The target is a Type VII secretion protein from Streptococcus.

Target sequence: MKIITVGIKWREQIYDLKLPTQVSFKRVKELICESFSMMNQELPSHFDLQVTNKSIVFYDDDQIADFPLGNGDQLEIVGRKK

Starting nanobody, numbered sequentially along the chain: QVQLQESGGGLVQAGGSLRLSCAASGTNIRLSLLGWYRQAPGKERELVASIFVGDLTDYADSVKGRFTISRDNAKNTVYLQMNSLKPEDTAVYYCAVELILLPRSERESLYWGQGTQVTVSS

The predicted pose of the binder on its target:
Amino acid sequence: MKIITVGIKWREQIYDLKLPTQVSFKRVKELICESFSMMNQELPSHFDLQVTNKSIVFYDDDQIADFPLGNGDQLEIVGRKK
Amino acid sequence: QVQLQESGGGLVQAGGSLRLSCAASGTNIRLSLLGWYRQAPGKERELVASIFVGDLTDYADSVKGRFTISRDNAKNTVYLQMNSLKPEDTAVYYCAVELILLPRSERESLYWGQGTQVTVSS
Repeated sequence: MKIITVGIKWREQIYDLKLPTQVSFKRVKELICESFSMMNQELPSHFDLQVTNKSIVFYDDDQIADFPLGNGDQLEIVGRKK
Repeated sequence: QVQLQESGGGLVQAGGSLRLSCAASGTNIRLSLLGWYRQAPGKERELVASIFVGDLTDYADSVKGRFTISRDNAKNTVYLQMNSLKPEDTAVYYCAVELILLPRSERESLYWGQGTQVTVSS
């Protein structure tokens, strides 16, 4: 399996996330939600991820491995209306 | 604190089987990269098997088809089933847990057990 480390920005903090590339974008959002919950940090019930250093747009069923997302890339958690 | 306790090692004849266990505390293995490593005398520690989110697994070429990594999230325990053992599998086996999400300021993400000896006689 291939594993990458990406930066995740939420408010004023940056986190490093290790993730397998053989997962859907939806699954990545689930991992983030579960991981923040375990750190006792709340996220909006609906949020998006935006890639901030490259022109990549993901839909939920997209596989990460099919896109040029790699080590050191940056994503930001963006809240949405319910 | 993350703590790991391996068990299930021992002496076995070639062709035999052993099942290693690693009980974790202080973290939830569901959201971790889990691995078994081994170190034979005079050699460097090497990755044997890993399991990640979605039960994605990887194996060293020398153990493919003979070893199976698995986990039980409810018991917070990771396993290594070792079949068709060979004398060259003799080593101390270590469980490792790597946390997948950390604030960038944190540096400690990888934790090790104390190891369990596996000895395979001819």

All structures and effects on binding described here were predicted by computer, not measured.

## Trial 1: L56Y+R104V

The binder's Leu56, in CDR2, lay against target Met1 and Pro20. Arg104, in CDR3, made a backbone hydrogen bond with target Ile14 and a salt bridge with Asp16. The pair is worth a look, because it impaired predicted binding relative to the starting design, which remained the reference (the running best). Tyr56 swung over to hydrogen-bond with the backbone of target Gln22. Val104 kept the backbone bond and touched target Tyr15, but could not pair with Asp16. Losing that charge pair is a plausible cause, though either mutation could be responsible.

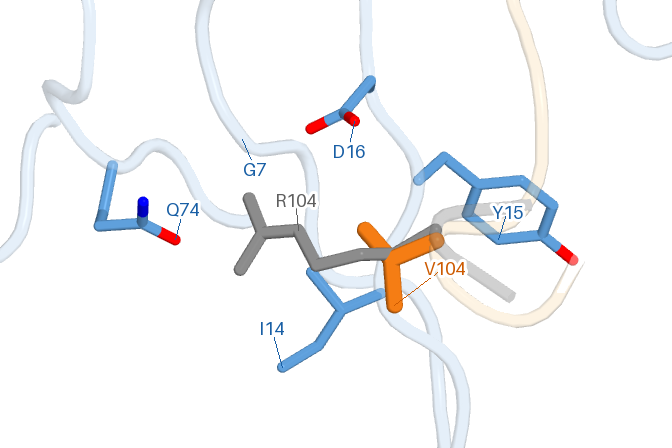
R104V near target Ile14, Tyr15 and Asp16, with the old side chain gray, the new one orange and target residues blue. Here and below, any dashes link polar atoms that lie close in one sampled model; a bond that most other predictions lack is treated as absent in the text.

## Trial 2: N28F+D58E

Asn28, in CDR1, touched target Met38, and Asp58, in CDR2, hydrogen-bonded to the backbone of target Met1. With both modified, predicted affinity held about steady, and the reference stayed. Phe28 still met Met38, while the longer Glu58 lost the hydrogen bond, suggesting that this bond contributed little.

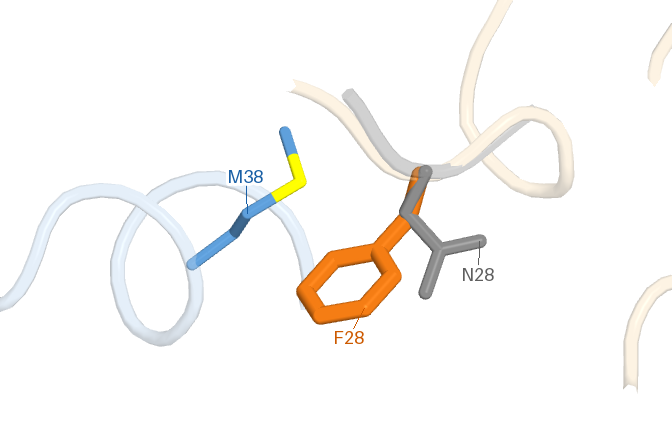
N28F beside target Met38.

## Trial 3: F52L+R104L

The ring of Phe52, in CDR2, sat among target Met1, Ile3, Lys18, Leu19 and Pro20, and Arg104 paired with target Asp16. The predicted outcome for target engagement was a large loss, and both mutations were dropped. Leu52 no longer reached Lys18 or Leu19, and Leu104 retained only Ile14. Leucine probably filled the broad, mostly nonpolar patch less well than a ring, although the missing salt bridge may share the blame.

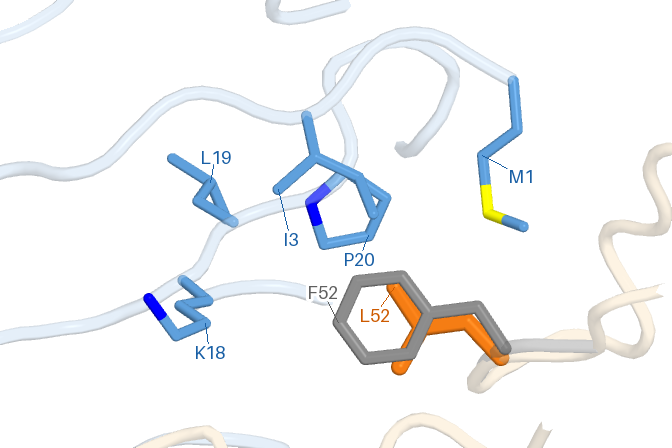
F52L among target Met1, Ile3, Lys18, Leu19 and Pro20.

## Trial 4: D58G+L102F

Asp58 bonded to target Met1, and Leu102, in CDR3, made a backbone-to-backbone hydrogen bond with target Asp16. These mutations are of interest because they scarcely moved predicted binding, leaving the reference in place. Gly58 gave up its bond, again at no evident cost. Phe102 kept the backbone pairing, which many side chains can support, and also leaned on Asp16.

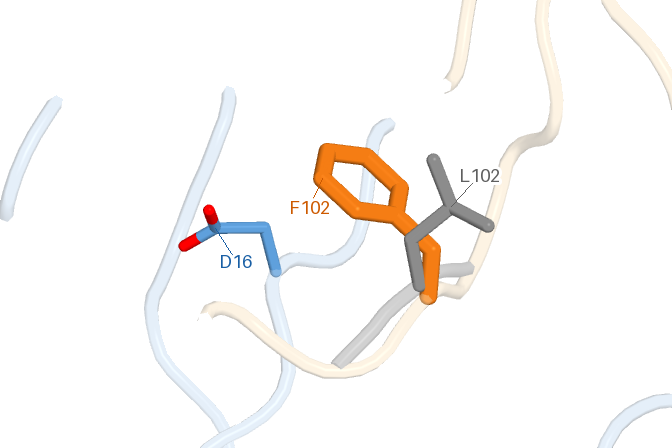
L102F beside target Asp16.

## Trial 5: S50G+R104N

Ser50, in CDR2, only grazed target Met1, while Arg104 engaged target Ile14 and Asp16. With these substitutions, predicted affinity fell, and neither was kept. Gly50 remained peripheral, though nearby Phe52 lost touch with target Lys18. Asn104 held Ile14 but not Asp16. Polarity alone apparently could not replace arginine's reach and charge, although position 104 was never mutated by itself.

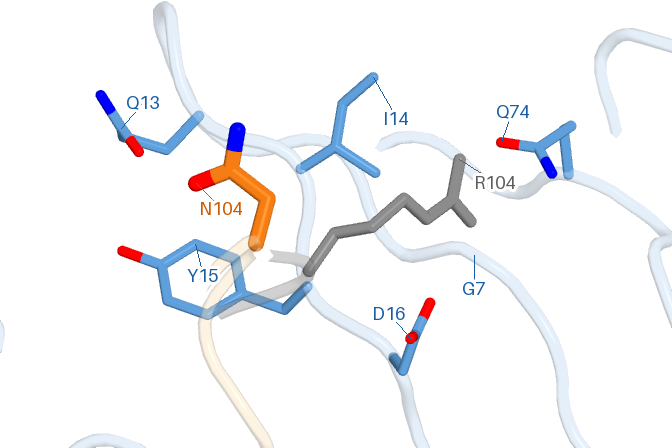
R104N near target Ile14, Tyr15 and Asp16.

## Trial 6: I100V+L102F

Ile100, in CDR3, rested against target Leu17 and paired its backbone with target Lys18, while Leu102 paired with target Asp16. The computed outcome was essentially no change, so the reference stood. Val100 traded Leu17 for target Leu31, and Phe102 again lay against Asp16. Both backbone bonds survived, which probably explains the tolerance.

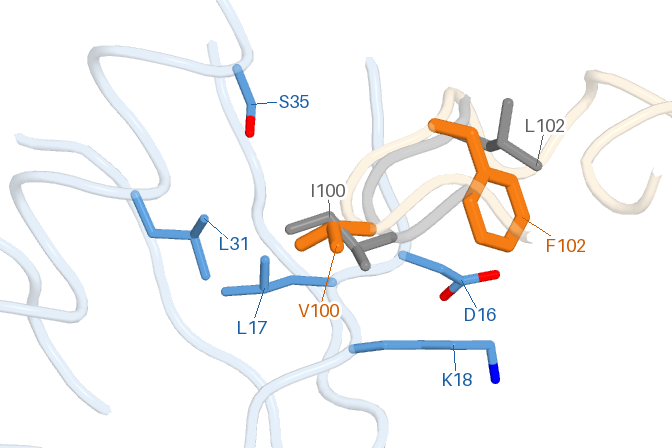
I100V+L102F with target Asp16, Leu17, Lys18 and Leu31.

## Trial 7: F52P+P103W

Phe52 covered the patch around target Ile3 and Pro20, and Pro103, in CDR3, lay against target Tyr15. The combination merits attention because it severely impaired predicted binding, and it was discarded. The complex could not be modelled reliably, so no new contacts can be described. Removing the aromatic ring, or altering the shape of either loop by adding or removing a proline, could have been responsible.

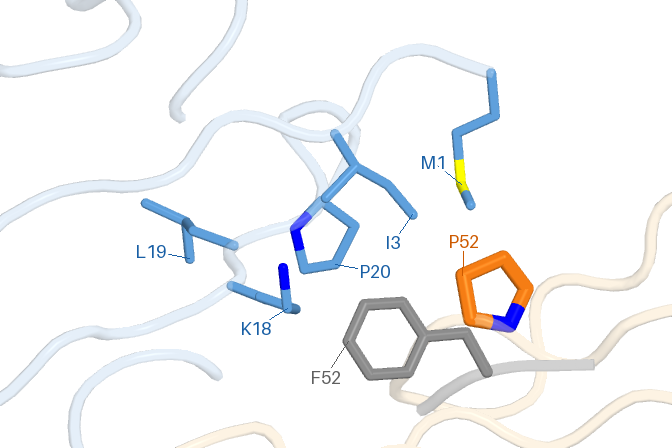
F52P with target Met1, Ile3, Lys18, Leu19 and Pro20.

## Trial 8: L56F+L99W

Leu56 contacted target Met1 and Pro20, whereas Leu99, in CDR3, merely brushed target Lys18. After both became aromatic, predicted affinity held roughly steady, and the reference was retained. Phe56 kept leucine's partners and added target Gln22, while Trp99 stayed marginal. Unlike Tyr56, Phe56 preserved the original nonpolar contacts, which may be why it was accommodated.

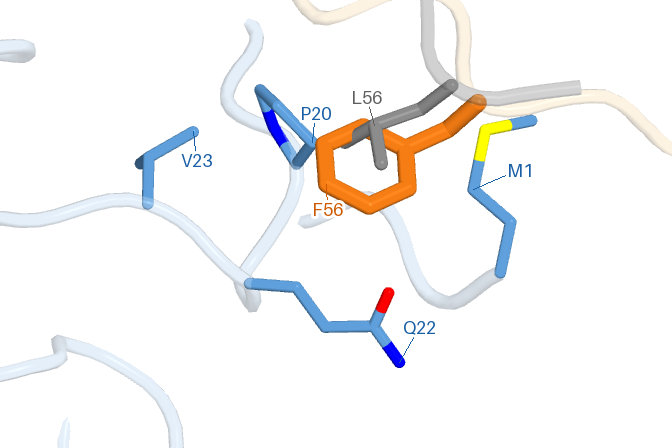
L56F near target Met1, Pro20 and Gln22.

## Trial 9: N28D+T57K

Asn28 touched target Met38, and Thr57, in CDR2, was at the fringe of target Met1. The predicted outcome for engagement was no real change, and neither mutation was adopted. Asp28 still met Met38, and Lys57 remained peripheral. The binder's Arg30 lost its salt bridge to target Glu34, hinting that this particular charge pair was dispensable.

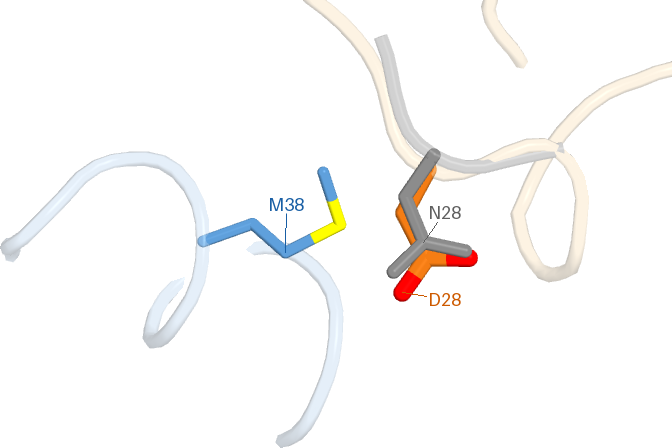
N28D beside target Met38.

## Trial 10: S32A+E98D

Ser32, in CDR1, had no consistent contact with the target, while Glu98, in CDR3, formed a salt bridge with target Lys18. This pair is worth a look, because it improved predicted binding, and it became the reference. Ala32 stayed off the target, Asp98 kept the bridge, and the binder's Leu101 lost contact with target Met39. The contacts do not explain the gain. A shorter acid might hold Lys18 with less flexibility, or alanine might settle CDR1.

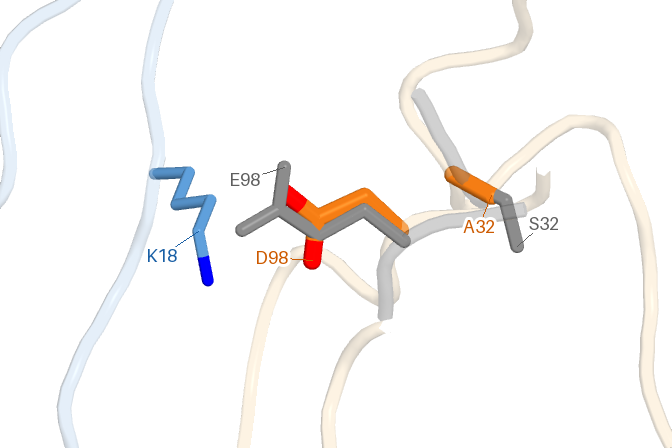
S32A+E98D, with target Lys18 drawn.

## Trial 11: S50L+P103W

Ser50 skimmed target Met1, and Pro103 rested against target Tyr15. With both enlarged, predicted affinity fell sharply, and the reference was unchanged. Leu50 pressed against Met1, and Trp103 spread over target Gln13, Tyr15 and Met39. The binder's Leu101 regained Met39, but Ile100 lost target Leu17. The added contacts evidently did not make a better fit. As P103W also appeared in trial 7, proline may help shape CDR3, though Leu50 could have contributed here.

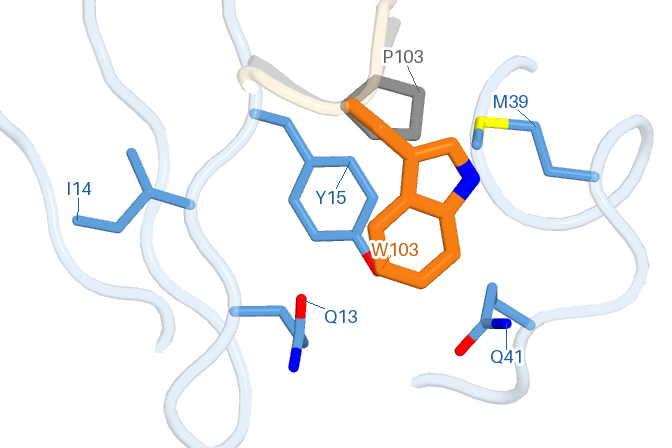
P103W near target Gln13, Tyr15 and Met39.

## Trial 12: I100M+L102I

In the reference, Ile100 touched target Leu17 and Leu31, and the backbones of Ile100 and Leu102 paired with target Lys18 and Asp16, respectively. The predicted outcome was an improvement, and both mutations were carried forward. Met100 and Ile102 preserved all these contacts, and neighboring Leu101 recovered target Met39. Flexible methionine may fit better between the leucines, and beta-branched isoleucine may favor the extended backbone needed to pair with a strand. Neither effect was isolated.

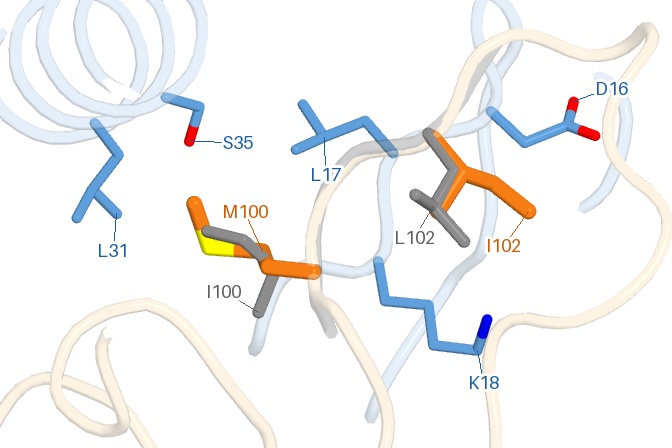
I100M+L102I with target Asp16, Leu17, Lys18 and Leu31.

## Trial 13: F52P+L101I

Phe52 occupied its patch around target Pro20. Leu101, in CDR3, nestled between target strand residues Tyr15 and Leu17 and helix residues Ser35, Phe36 and Met39. The mutations are notable because they greatly weakened predicted binding, and they were not kept. Pro52 touched only Pro20, while Ile101 gained target Ile32 but lost Phe36 and Met39. The binder's Val53, Leu56 and Met100 also lost contacts, suggesting that disturbing these hydrophobic anchors loosened the wider interface.

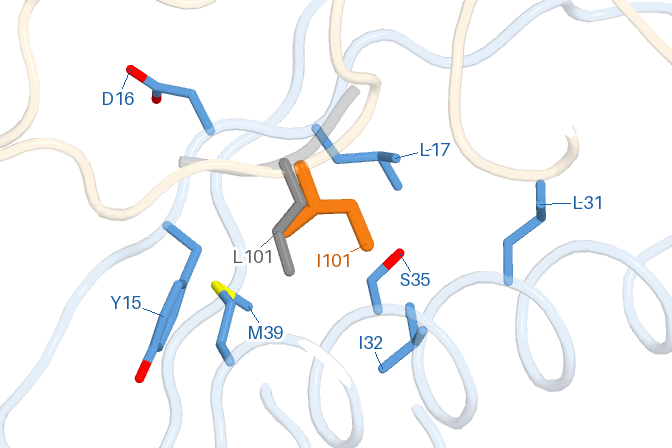
L101I among target Tyr15, Leu17, Ile32, Ser35 and Met39.

## Trial 14: G54D+R107G

Neither Gly54, in CDR2, nor Arg107, in CDR3, made lasting contact with the target. With both replaced, predicted affinity rose, and this design became the reference. Asp54 formed a new salt bridge with target Arg27, while Gly107 stayed clear of the target. The added charge pair is the simplest explanation, although an indirect effect of Gly107 on the loop cannot be excluded.

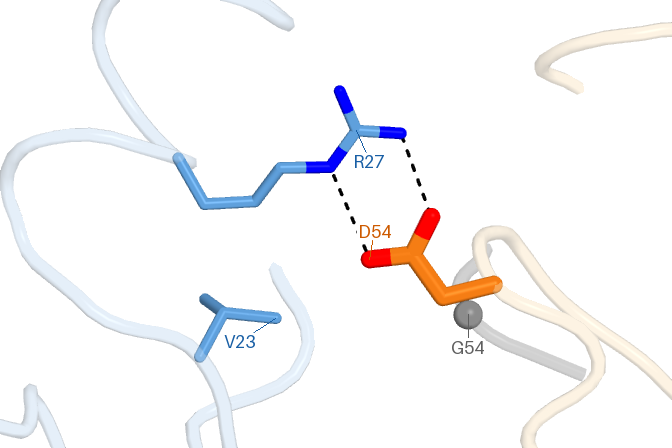
G54D near target Val23 and Arg27.

## Trial 15: L33M+S109Y

Leu33, in CDR1, touched target Ile3, and Ser109, in CDR3, hydrogen-bonded to target Lys18 in the reference. The computed outcome for engagement was a loss, so both mutations were set aside. Met33 still reached Ile3, but Tyr109 made no persistent target contact. Tyrosine probably placed its hydroxyl too far out to replace serine's bond, though methionine may also have fitted less well.

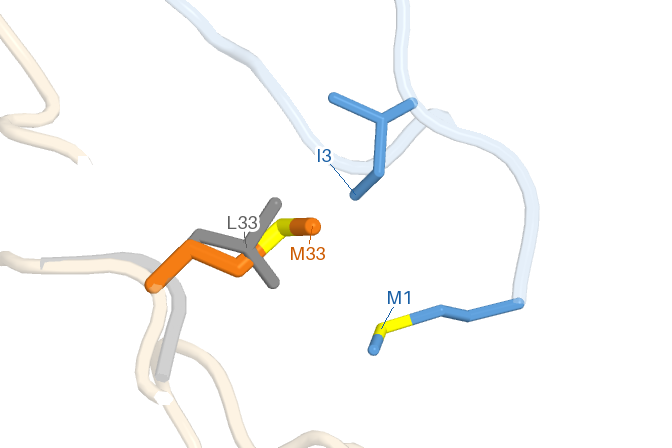
L33M near target Met1 and Ile3.

## Trial 16: R30L+F52K

Arg30, in CDR1, formed a salt bridge with target Glu34, and Phe52 spanned the patch that included target Lys18. The pair deserves a look, because it badly impaired predicted binding, and the reference stayed. Leu30 disengaged, Lys52 reached only target Met1, and the binder's Leu56 lost target Pro20. Since the Arg30 bridge had vanished harmlessly in trial 9, the likelier cause was putting a positive charge on a mostly nonpolar patch beside another lysine.

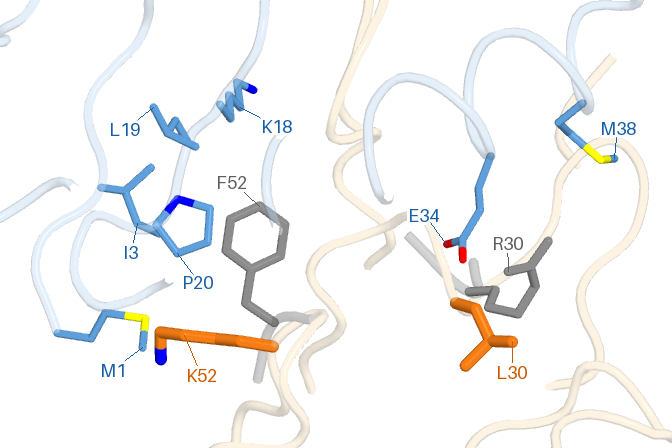
R30L+F52K with target Met1, Ile3, Lys18, Pro20 and Glu34.

## Trial 17: V53Y+L101S

Val53, in CDR2, contacted target Pro20 and Leu31, while Leu101 filled the groove between the target's strand and helix. With these changes, predicted affinity dropped steeply, and neither was retained. Tyr53 hydrogen-bonded to target Arg27 and Glu34. Ser101 bonded to target Ser35 but lost Tyr15 and Phe36. The binder's Leu99 gained a backbone bond to target Lys18, while Phe52 lost target Met1 and Leu19. The new polar bonds apparently could not repay the lost hydrophobic packing.

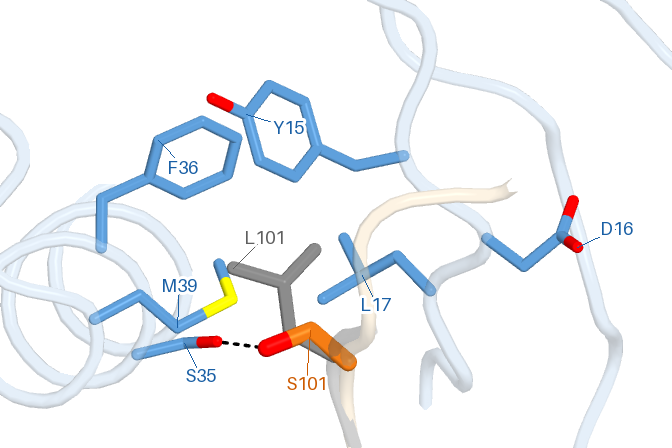
L101S among target Tyr15, Leu17, Ser35, Phe36 and Met39.

## Trial 18: T57V+L99Q

Thr57 and Leu99 made only glancing contact with target Met1 and Lys18, respectively. The predicted outcome was little or no change, and the reference stood. Val57 and Gln99 were just as marginal, consistent with both positions lying at the rim, where polarity seemed to matter little.

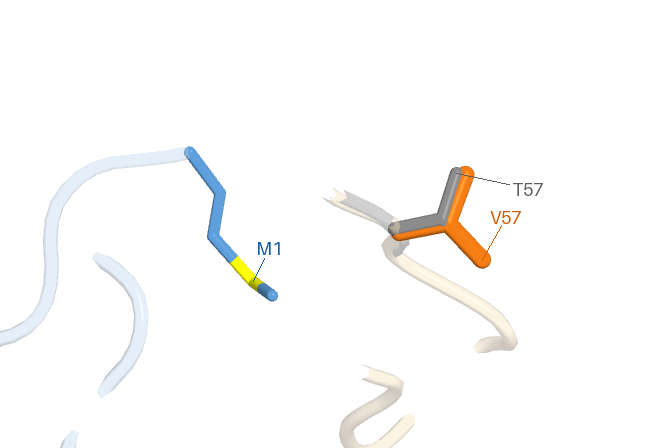
T57V beside target Met1.

## Trial 19: L56G+L99F

Leu56 rested against target Pro20, and Leu99 skirted target Lys18. This pair is worth noting because it weakened predicted binding, and it was not adopted. Gly56 lost Pro20 and only brushed target Met1, while Phe99 remained peripheral. Position 99 had tolerated tryptophan and glutamine, so removing the side chain at 56 was the more probable cause.

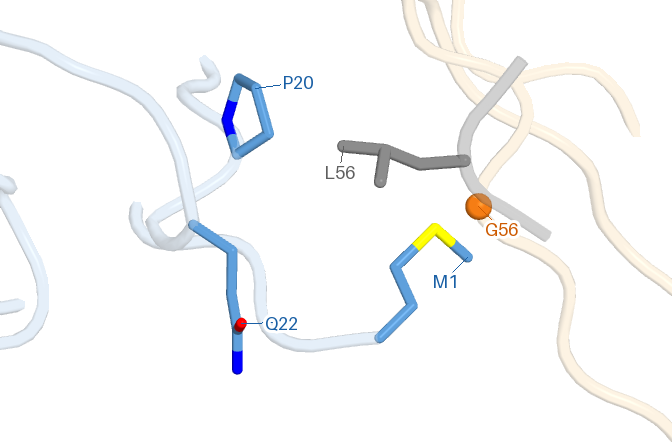
L56G near target Met1, Pro20 and Gln22.

## What the predictions favor

The best design was the reference from trial 14, carrying S32A+G54D+E98D+I100M+L102I+R107G. Its modelled interface was confident, and it was predicted to bind far better than the starting nanobody.

Final sequence: QVQLQESGGGLVQAGGSLRLSCAASGTNIRLALLGWYRQAPGKERELVASIFVDDLTDYADSVKGRFTISRDNAKNTVYLQMNSLKPEDTAVYYCAVDLMLIPRSEGESLYWGQGTQVTVSS

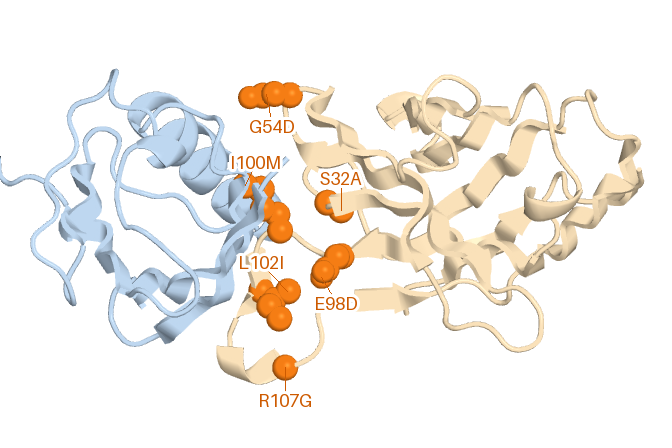
The final complex, with the target pale blue, the binder pale orange and side chains that differ from the start as orange spheres.

The predictions favored a CDR3 whose backbone at positions 100, 102 and 104 paired with target Lys18, Asp16 and Ile14, flanked by hydrophobic anchors. Those anchors were binder Phe52, on the patch around target Ile3 and Pro20, and binder Leu101, between the target's strand and helix. Every design that replaced either fared much worse in the models, although always alongside a second mutation. Nonpolar side chains also suited binder positions 56 (leucine or phenylalanine, against target Pro20) and 100 (methionine, in the company of Ile102), and proline was preferred to tryptophan at 103.

Around this core, the models favored complementary polar groups on the binder: Arg104 for target Asp16, Asp98 and Ser109 for target Lys18, and Asp54 for target Arg27. Binder positions 28, 57, 58 and 99 appeared permissive. The changes to avoid, by these predictions, were shrinking the anchors or making them polar, removing the charge at 104, and adding bulk or hydrogen bonds at the expense of existing hydrophobic packing.